Scientist: The target is human ABHD14B, a putative protein-lysine deacylase: AASVEQREGTIQVQGQALFFREALPGSGQARFSVLLLHGIRFSSETWQNLGTLHRLAQAGYRAVAIDLPGLGHSKEAAAPAPIGELAPGSFLAAVVDALELGPPVVISPSLSGMYSLPFLTAPGSQLPGFVPVAPICTDKINAANYASVKTPALIVYGDQDPMGQTSFEHLKQLPNHRVLIMKGAGHPCYLDKPEEWHTGLLDFLQGLQ

The starting minibinder is: SELAEKIVEALRKVEEGYVSDSELKYLIRLLEKILDSAKSESFKEFVSLMLAIVKNKFRKRRR

A model of the two together, with the target as the first chain:
């Protein structure tokens, strides 16, 4: 079986300390990085406990999950915007730089849409992939900005989650997208249907350039 | 799910500015009550997010 190295630590982002967990292929060689964000009641620990970090590393990706400002082990960090408003795209850009990720695939559930959407749509942004999971703030990105994004997306939501349909109506404007709807799943659909989540995620990543 | 749909509709009205300050206060108290009685982590996550958004809107109106 492929070995995996796991670490945790802190990085400085715009003067704030943010906690992270990562899993790396044991070879030390990763195809690209995957940056995992989280919802308001969760943290990087959620991805650890679900096994997503481990499975990504086994599949040959560098998986890094941060704790967002004010949450998890990043409780002392000041958020760059109030919940429900877009953060500057420069915030995740600074995270990517501090972790030396290169352009990552971003997994962005729920709350984290306030961070990922301005990063994805910033001028000059080129990510290898984007995996929104019923994120907030999709209504705050205009149609022209969605249309300009060439990043492949896997739009994920549970069919029991009204936020899923709401976010999809905006996110479907991304020109290059696929959809994964998990029957019987609620808002954190990856917790409700972990095998469908991991299978769909890994299939999407495998198909990226 | 029916309750979750009603909460999303209420949030839409809040975002569009159709809700008075007193209605916002009521919605906050109602969401806090719903969260306190919620049983599943999925629903707790959803309600926590909605509550945080509404609270931020109320705080900004206090200007």
């Amino acid at each position: 079986a492929a070995s995996v190295e796991q670490r945790e630590g802190t990085i400085q982002v715009q003067g704030q300390a943010l906690f992270f967990r990562e899993a790396l292929p044991g070879s030390g060689q990763a195809r690209f990085s995957v940056l995992l964000l989280h919802g308001i009641r969760f943290s990087s620990e959620t991805w650890q406990n679900l096994g997503t970090l481990h499975r990504l590393a086994q599949a040959g990706y560098r998986a890094v999950a941060i704790d967002l400002p004010g949450l998890g082990h990043s409780k002392e960090a000041a958020a760059p915007a109030p919940i429900g408003e877009l953060a500057p795209g420069s915030f995740l850009a600074a995270v990517v730089d501090a972790l030396e990720l290169g352009p990552p695939v971003v997994i962005s559930p729920s709350l984290s849409g306030m961070y990922s959407l301005p990063f994805l749509t910033a001028p000059g942004s080129q990510l290898p992939g984007f995996v929104p999971v019923a994120p907030i703030c999709t209504d705050k990105i205009n149609a022209a900005n969605y249309a300009s994004v060439k990043t492949p997306a896997l739009i994920v939501y549970g069919d029991q989650d009204p936020m899923g349909q709401t976010s999809f109506e905006h996110l479907k404007q991304l020109p290059n997208h696929r959809v994964l709807i998990m029957k019987g799943a609620g808002h954190p659909c990856y917790l409700d249907k972990p095998e469908e989540w991991h299978t769909g995620l890994l299939d999407f990543l495998q198909g990226l350039q | 799910s029916e309750l979750a749909e009603k909460i999303v509709e209420a949030l839409r009205k809040v975002e569009e500015g159709y809700v008075s300050d007193s209605e916002l206060k009521y919605l906050i108290r109602l969401l806090e009550k719903i969260l306190d009685s919620a049983k599943s982590e999925s629903f707790k996550e959803f309600v926590s997010l909605m509550l945080a958004i509404v609270k931020n809107k109320f705080r900004k109106r206090r200007r």

Colleague: All structures and binding changes here are computed predictions, not experimental observations.

Scientist: So if I introduce Lys44Trp + Ile53Leu into the binder, does binding go down?

Colleague: No, predicted binding rises slightly, making this the incumbent, our best design so far. In helix 3, Trp44 rests against the target's Arg41 without lysine's repelling charge. Leu53 settles against the target's Ile83 and Ile136, which Ile53 only grazes. Either replacement could contribute.

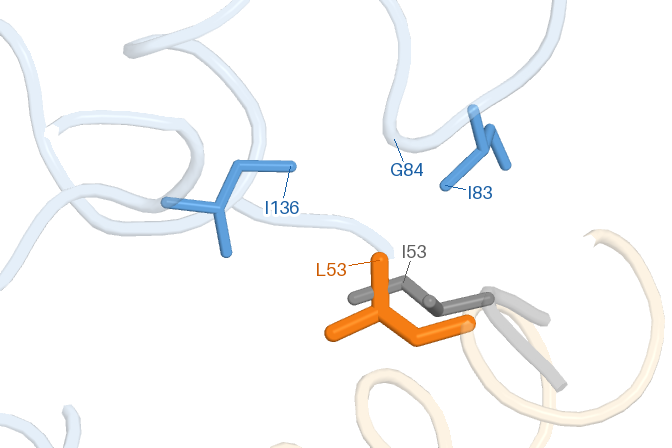
Ile53Leu, old side chain gray and new orange, with target residues Ile83, Gly84 and Ile136 in blue. Dashes in these pictures mark polar contacts in a single prediction; the text counts only contacts that most of the models share.

Scientist: Ala4Gln + Leu53Tyr: keep or toss, binding-wise?

Colleague: Toss; predicted binding worsens sharply, with no reliable bound arrangement. In the incumbent, Ala4 in helix 1 meets the target's Pro162, and Leu53 meets its isoleucines. Larger, more polar side chains may suit those nonpolar surfaces poorly.

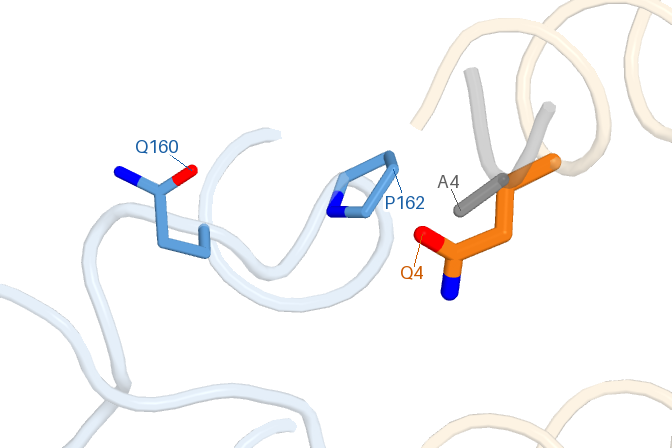
Ala4Gln, with target residues Gln160 and Pro162.

Scientist: Does Ser48Gln + Met50Tyr raise, lower or preserve binding?

Colleague: It lowers predicted binding greatly. In helix 3, Ser48 hydrogen-bonds to the target's Arg41, and Met50 lies against its Met163. Added bulk might disrupt that fit, but the variant's placement is too uncertain to tell.

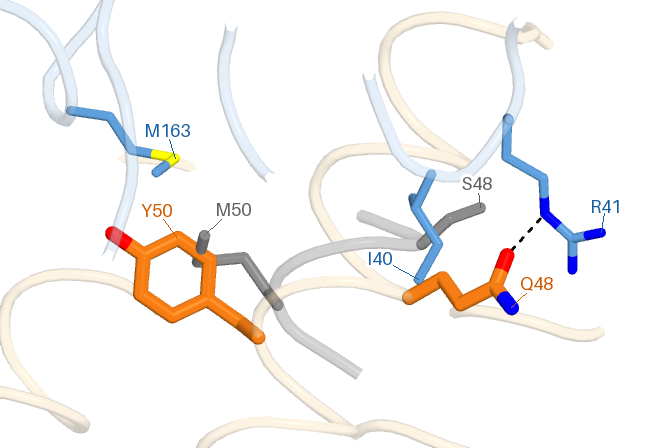
Ser48Gln + Met50Tyr, with target residues Ile40, Arg41 and Met163.

Scientist: Compared with the incumbent, does Glu45Arg + Ser48Ile improve binding?

Colleague: No, modelled binding declines steeply, and the new contacts are uncertain. The incumbent's Glu45 nestles against the target's Ile40, Arg41 and Phe42 and hydrogen-bonds to its Ser110. A longer, positive side chain there could be crowded or repelled, though Ile48 may also matter.

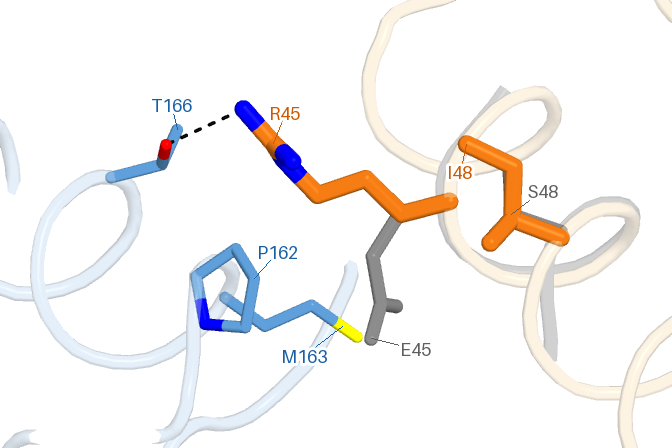
Glu45Arg + Ser48Ile, the old binder overlaid on the new pose, with target residues Pro162, Met163 and Thr166.

Scientist: Categorise Ser1Tyr + Ser48Gln: affinity-enhancing, reducing or neutral.

Colleague: Strongly affinity-reducing, by prediction. The binder's first residue only skims the target's Gln160 either way, while position 48 shifts from the target's Arg41 to its Ile40. Gln48 is the likelier culprit, having now failed alongside different replacements.

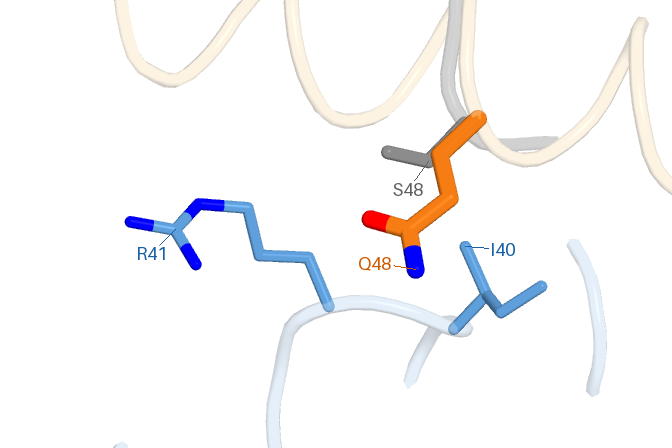
Ser48Gln, with target residues Ile40 and Arg41.

Scientist: Does Glu45Phe + Leu53Phe hurt binding?

Colleague: Yes, predicted binding suffers badly, and no dependable complex emerges. Phenylalanine cannot reproduce Glu45's hydrogen bond to the target's Ser110, and may be too bulky for Leu53's place against the target's isoleucines.

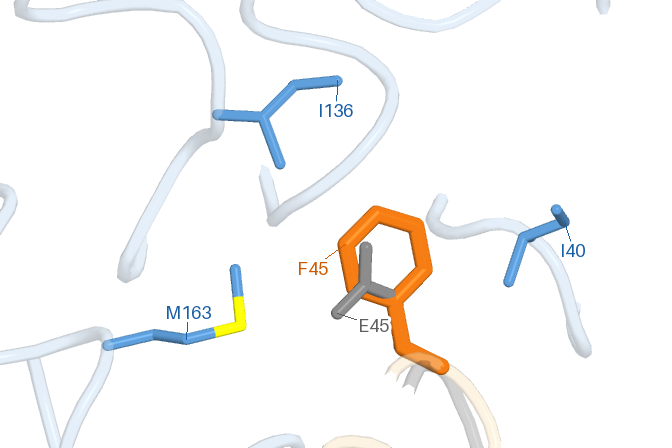
Glu45Phe, the old binder overlaid on the new pose, with target residues Ile40, Ile136 and Met163.

Scientist: If I introduce Ser48Phe + Lys60Glu, does binding drop?

Colleague: Yes, it is predicted to plunge, with the binder's position unresolved. Lys60, late in helix 3, forms a salt bridge with the target's Glu85, which glutamate would probably repel. Phe48 may also crowd the target's Arg41.

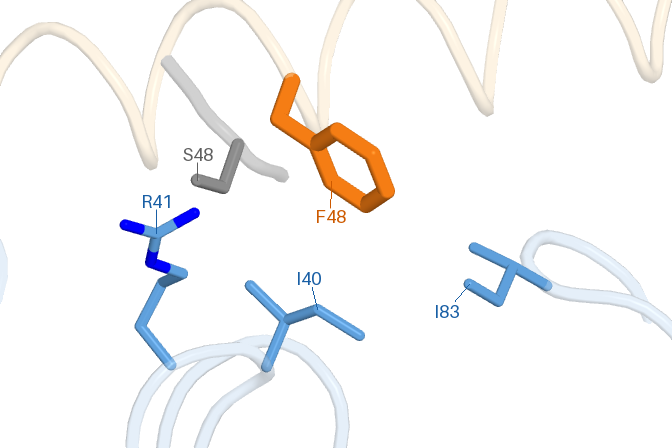
Ser48Phe, with target residues Ile40, Arg41 and Ile83.

Scientist: Keep or toss Glu41Leu + Phe46Leu + Ser48Trp?

Colleague: Toss; computed binding worsens. Leu41 retains contact with the target's Phe42, but Leu46 loses the target's Met163 while keeping its His187. Trp48 leans on the target's Arg41, and the binder's Glu45 loses its hydrogen bond to the target's Ser110. Together, these suggest a less snug helix 3.

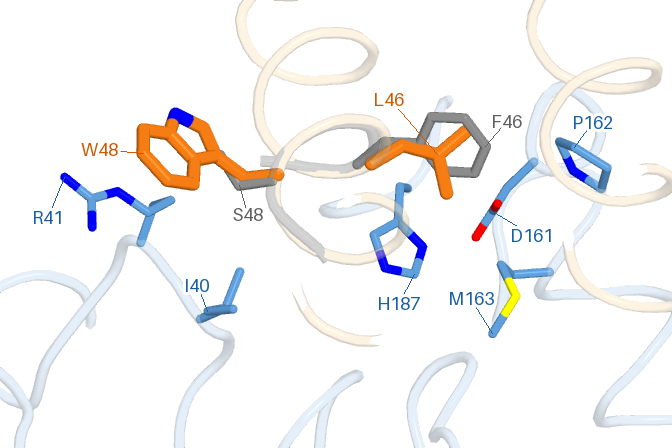
Phe46Leu + Ser48Trp, with target residues including Arg41, Met163 and His187.

Scientist: Tell me whether Ser1Leu + Ser42Asn raises, lowers or preserves binding.

Colleague: It lowers predicted binding. Leu1 engages the target's Gln160. Asn42 keeps serine's contact with the target's Pro188 and adds hydrogen bonds to its Asp192 and His187 backbone. However, helix 1 loses contacts with the target's Pro162 and Met163, perhaps outweighing those gains.

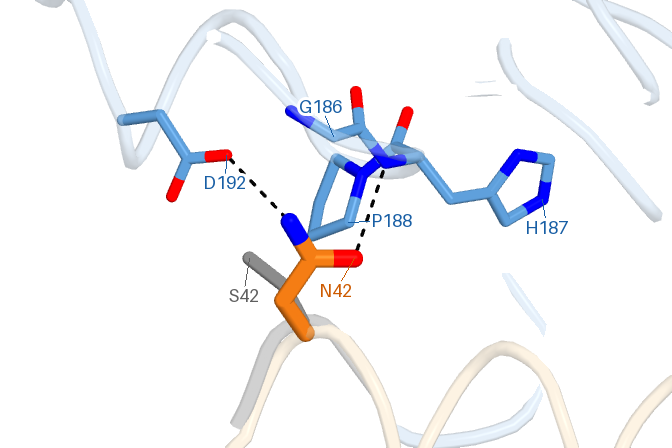
Ser42Asn, with target residues Gly186, His187, Pro188 and Asp192.

Scientist: Does Leu49Ile + Met50Asn bind better than the incumbent?

Colleague: Yes, predicted binding improves, and both replacements carry forward. Midway along helix 3, Ile49 keeps leucine's contacts with the target's Leu111 and Ile136 and also reaches its Ile40 and Met163. Asn50 largely gives up methionine's contact with that Met163. Isoleucine's branching may fit this hydrophobic patch better, though the trial doesn't isolate it.

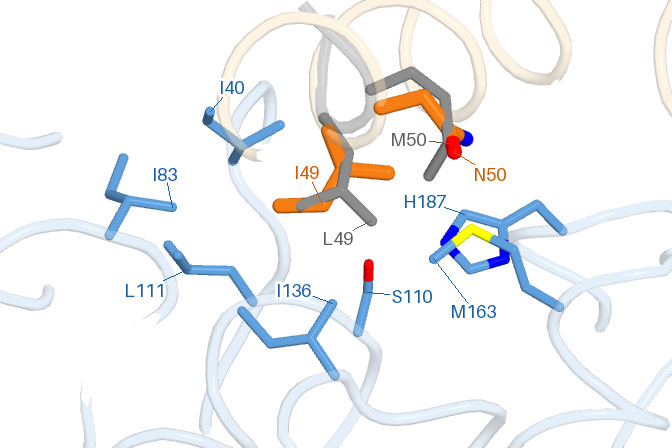
Leu49Ile + Met50Asn, with target residues including Ile40, Leu111, Ile136 and Met163.

Scientist: Is Glu5Trp + Ser42Ile affinity-enhancing, reducing or neutral?

Colleague: Heavily affinity-reducing, as modelled. Trp5 in helix 1 keeps the target's Pro162 and adds its Gln165. Ile42 replaces the incumbent's hydrogen bond to the target's Asp192 with nonpolar contact, plausibly a costly way to cover a charge.

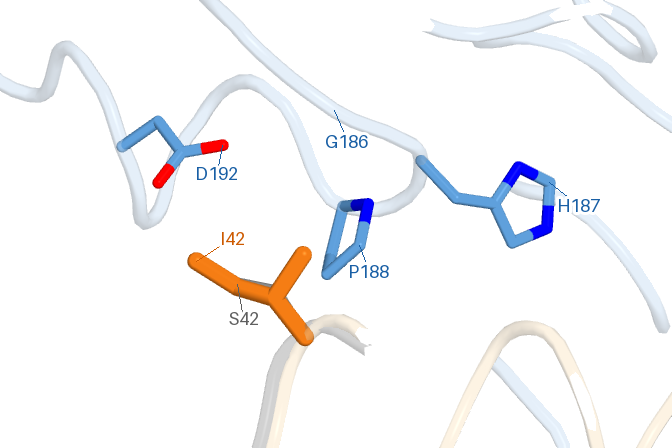
Ser42Ile, with target residues Gly186, His187, Pro188 and Asp192.

Scientist: Does Glu45Trp + Phe46Leu + Lys60Tyr hurt binding?

Colleague: Yes, severely in the prediction, which offers no trustworthy placement. The incumbent's Glu45 hydrogen-bonds to the target's backbone at Ile40 and Arg41, Phe46 covers the target's Pro162, Met163 and His187, and Lys60 pairs with the target's Glu85. Disturbing any of these could matter.

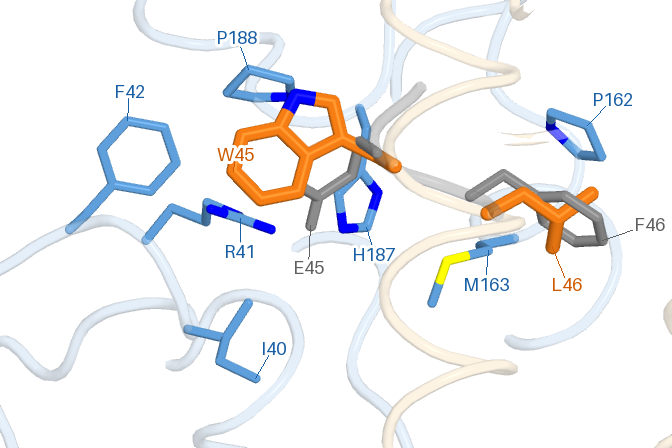
Glu45Trp + Phe46Leu, the old binder overlaid on the new pose, with target residues including Arg41, Met163 and His187.

Scientist: With Ala4Leu + Arg12Gln, does binding go down?

Colleague: Yes, modelled binding drops. In helix 1, Leu4 touches the target's Pro162 as alanine does, while neighbouring Glu5 loses that contact. Gln12 gives up a faint touch on the target's Thr166. These small shifts don't clearly explain the result.

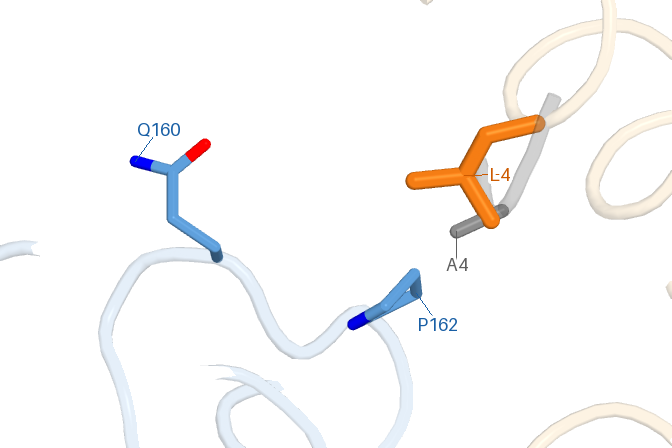
Ala4Leu, with target residues Gln160 and Pro162.

Scientist: Arg12Gln + Trp44Lys + Ser48Ala: keep or toss?

Colleague: Keep; predicted binding improves, giving a new incumbent. Ala48 sits against the target's Arg41 without serine's hydrogen bond, suggesting that small size matters more than that bond. Lys44 restores a like charge near the same arginine, but the binder's Glu41 regains a salt bridge to it. Gln12 makes no lasting contact. Credit can't be assigned individually.

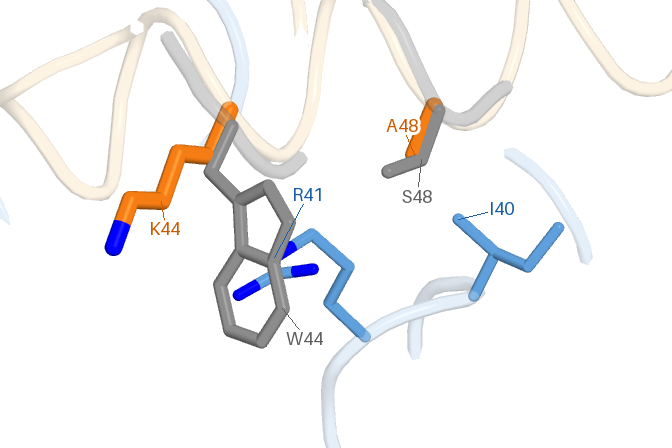
Ser48Ala + Trp44Lys, with target residues Ile40 and Arg41.

Scientist: Does Glu41Trp + Ser42Trp + Leu53Thr raise, lower or preserve binding?

Colleague: It lowers computed binding drastically, leaving the docking uncertain. Tryptophans probably cannot replace Glu41's salt bridge or Ser42's hydrogen bonds to the target's His187 and Asp192. Threonine also offers the target's Ile136 less hydrophobic surface.

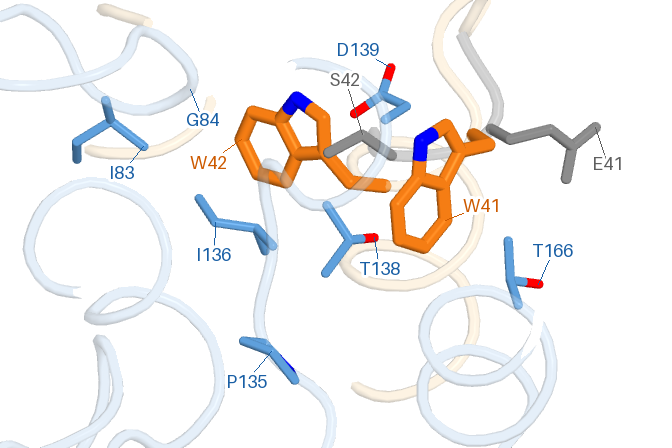
Glu41Trp + Ser42Trp, the old binder overlaid on the new pose, with target residues including Ile83, Ile136 and Asp139.

Scientist: Against the incumbent, does Glu15Ser + Val19Ser + Asn56Ala improve binding?

Colleague: No, predicted binding declines. Ser15 removes a like charge near the target's Asp139, and binder loop position 19 has no stable contact either way. Ala56 loses asparagine's hydrogen bond to the target's Ile83 backbone, and the binder's Lys60 loses its salt bridge. Which change matters is unclear.

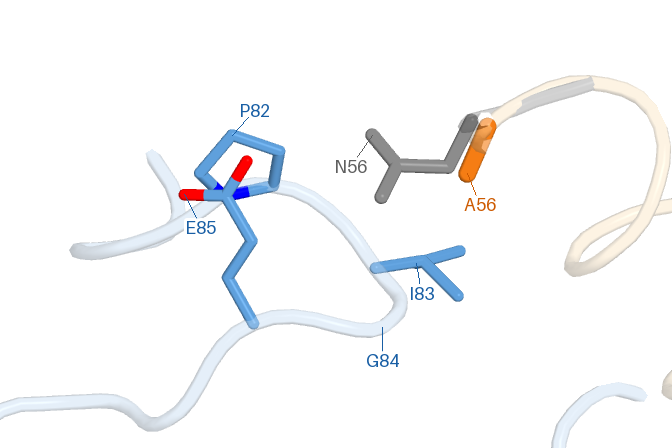
Asn56Ala, with target residues Pro82, Ile83, Gly84 and Glu85.

Scientist: Categorise Glu9Lys + Asn56Ala: enhancing, reducing or neutral.

Colleague: Roughly neutral for predicted affinity, so the incumbent stays. Position 9 in helix 1 has no persistent target contact. Ala56 again loses the backbone bond, while the binder's Arg63 gains a salt bridge to the target's Glu85. That bond may be dispensable, or its loss compensated here.

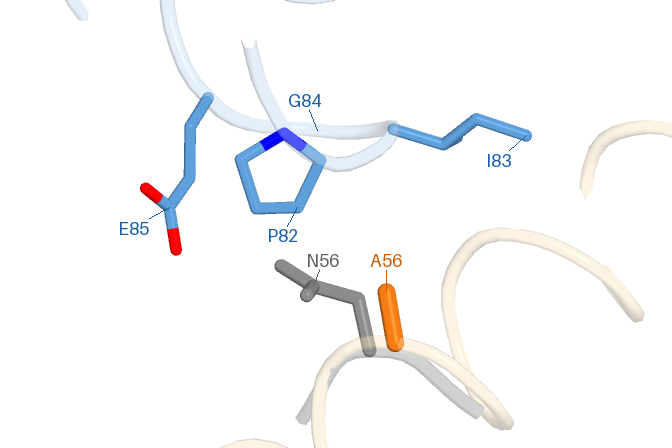
Asn56Ala, with the target's Pro82 through Glu85.

Scientist: Does Leu24Ile + Phe46Tyr hurt binding?

Colleague: No, predicted binding is essentially unchanged, and neither replacement is kept. Position 24 in helix 2 stays out of regular contact. Tyr46 covers the target's Pro162, Met163 and His187 as phenylalanine does, suggesting either ring serves.

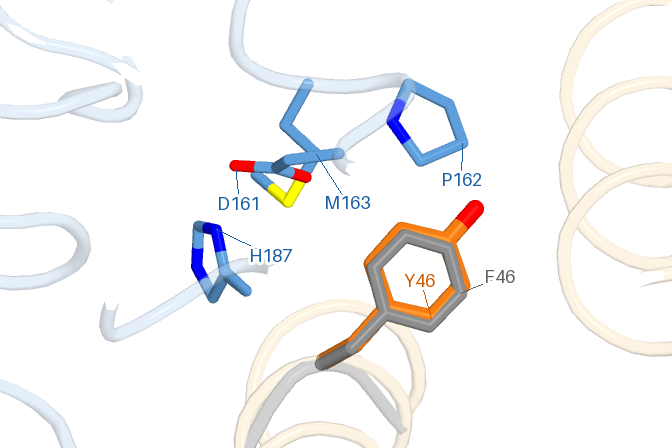
Phe46Tyr, with target residues Asp161, Pro162, Met163 and His187.

Scientist: Which design is best overall?

Colleague: The one carrying Arg12Gln + Ser48Ala + Leu49Ile + Met50Asn + Ile53Leu, with position 44 back to lysine. Its interface is confidently modelled, and it is predicted to bind far better than the start: SELAEKIVEALQKVEEGYVSDSELKYLIRLLEKILDSAKSESFKEFVAINLALVKNKFRKRRR

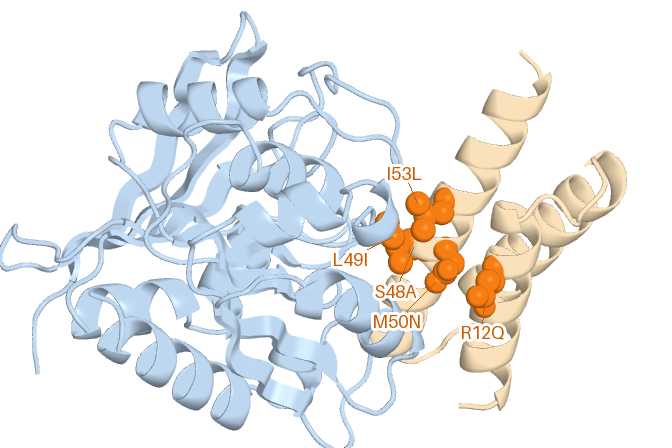
The final complex, target pale blue and binder pale orange, with side chains differing from the start as orange spheres.

Scientist: What does this target want from a binder?

Colleague: Since the replacements come in groups, individual preferences are inferences. The predictions favor an interface carried by helix 3, with Ile49 on the target's hydrophobic Ile40, Leu111, Ile136 and Met163, flanked by leucine at binder position 53 and phenylalanine or tyrosine at 46.

Around that core, they favor Glu45 bonding to the target's Ile40 and Arg41 backbone, a small Ser42 bonding to the target's His187 and Asp192, and alanine at binder positions 4 and 48. Opposite charges pair at the edges: the binder's Glu41 with the target's Arg41, and the binder's Arg59 and Lys60 with the target's Glu85.

They disfavor larger side chains at binder positions 4, 42 and 48, aromatics at 45 or 53, and charge reversals at 45 or 60.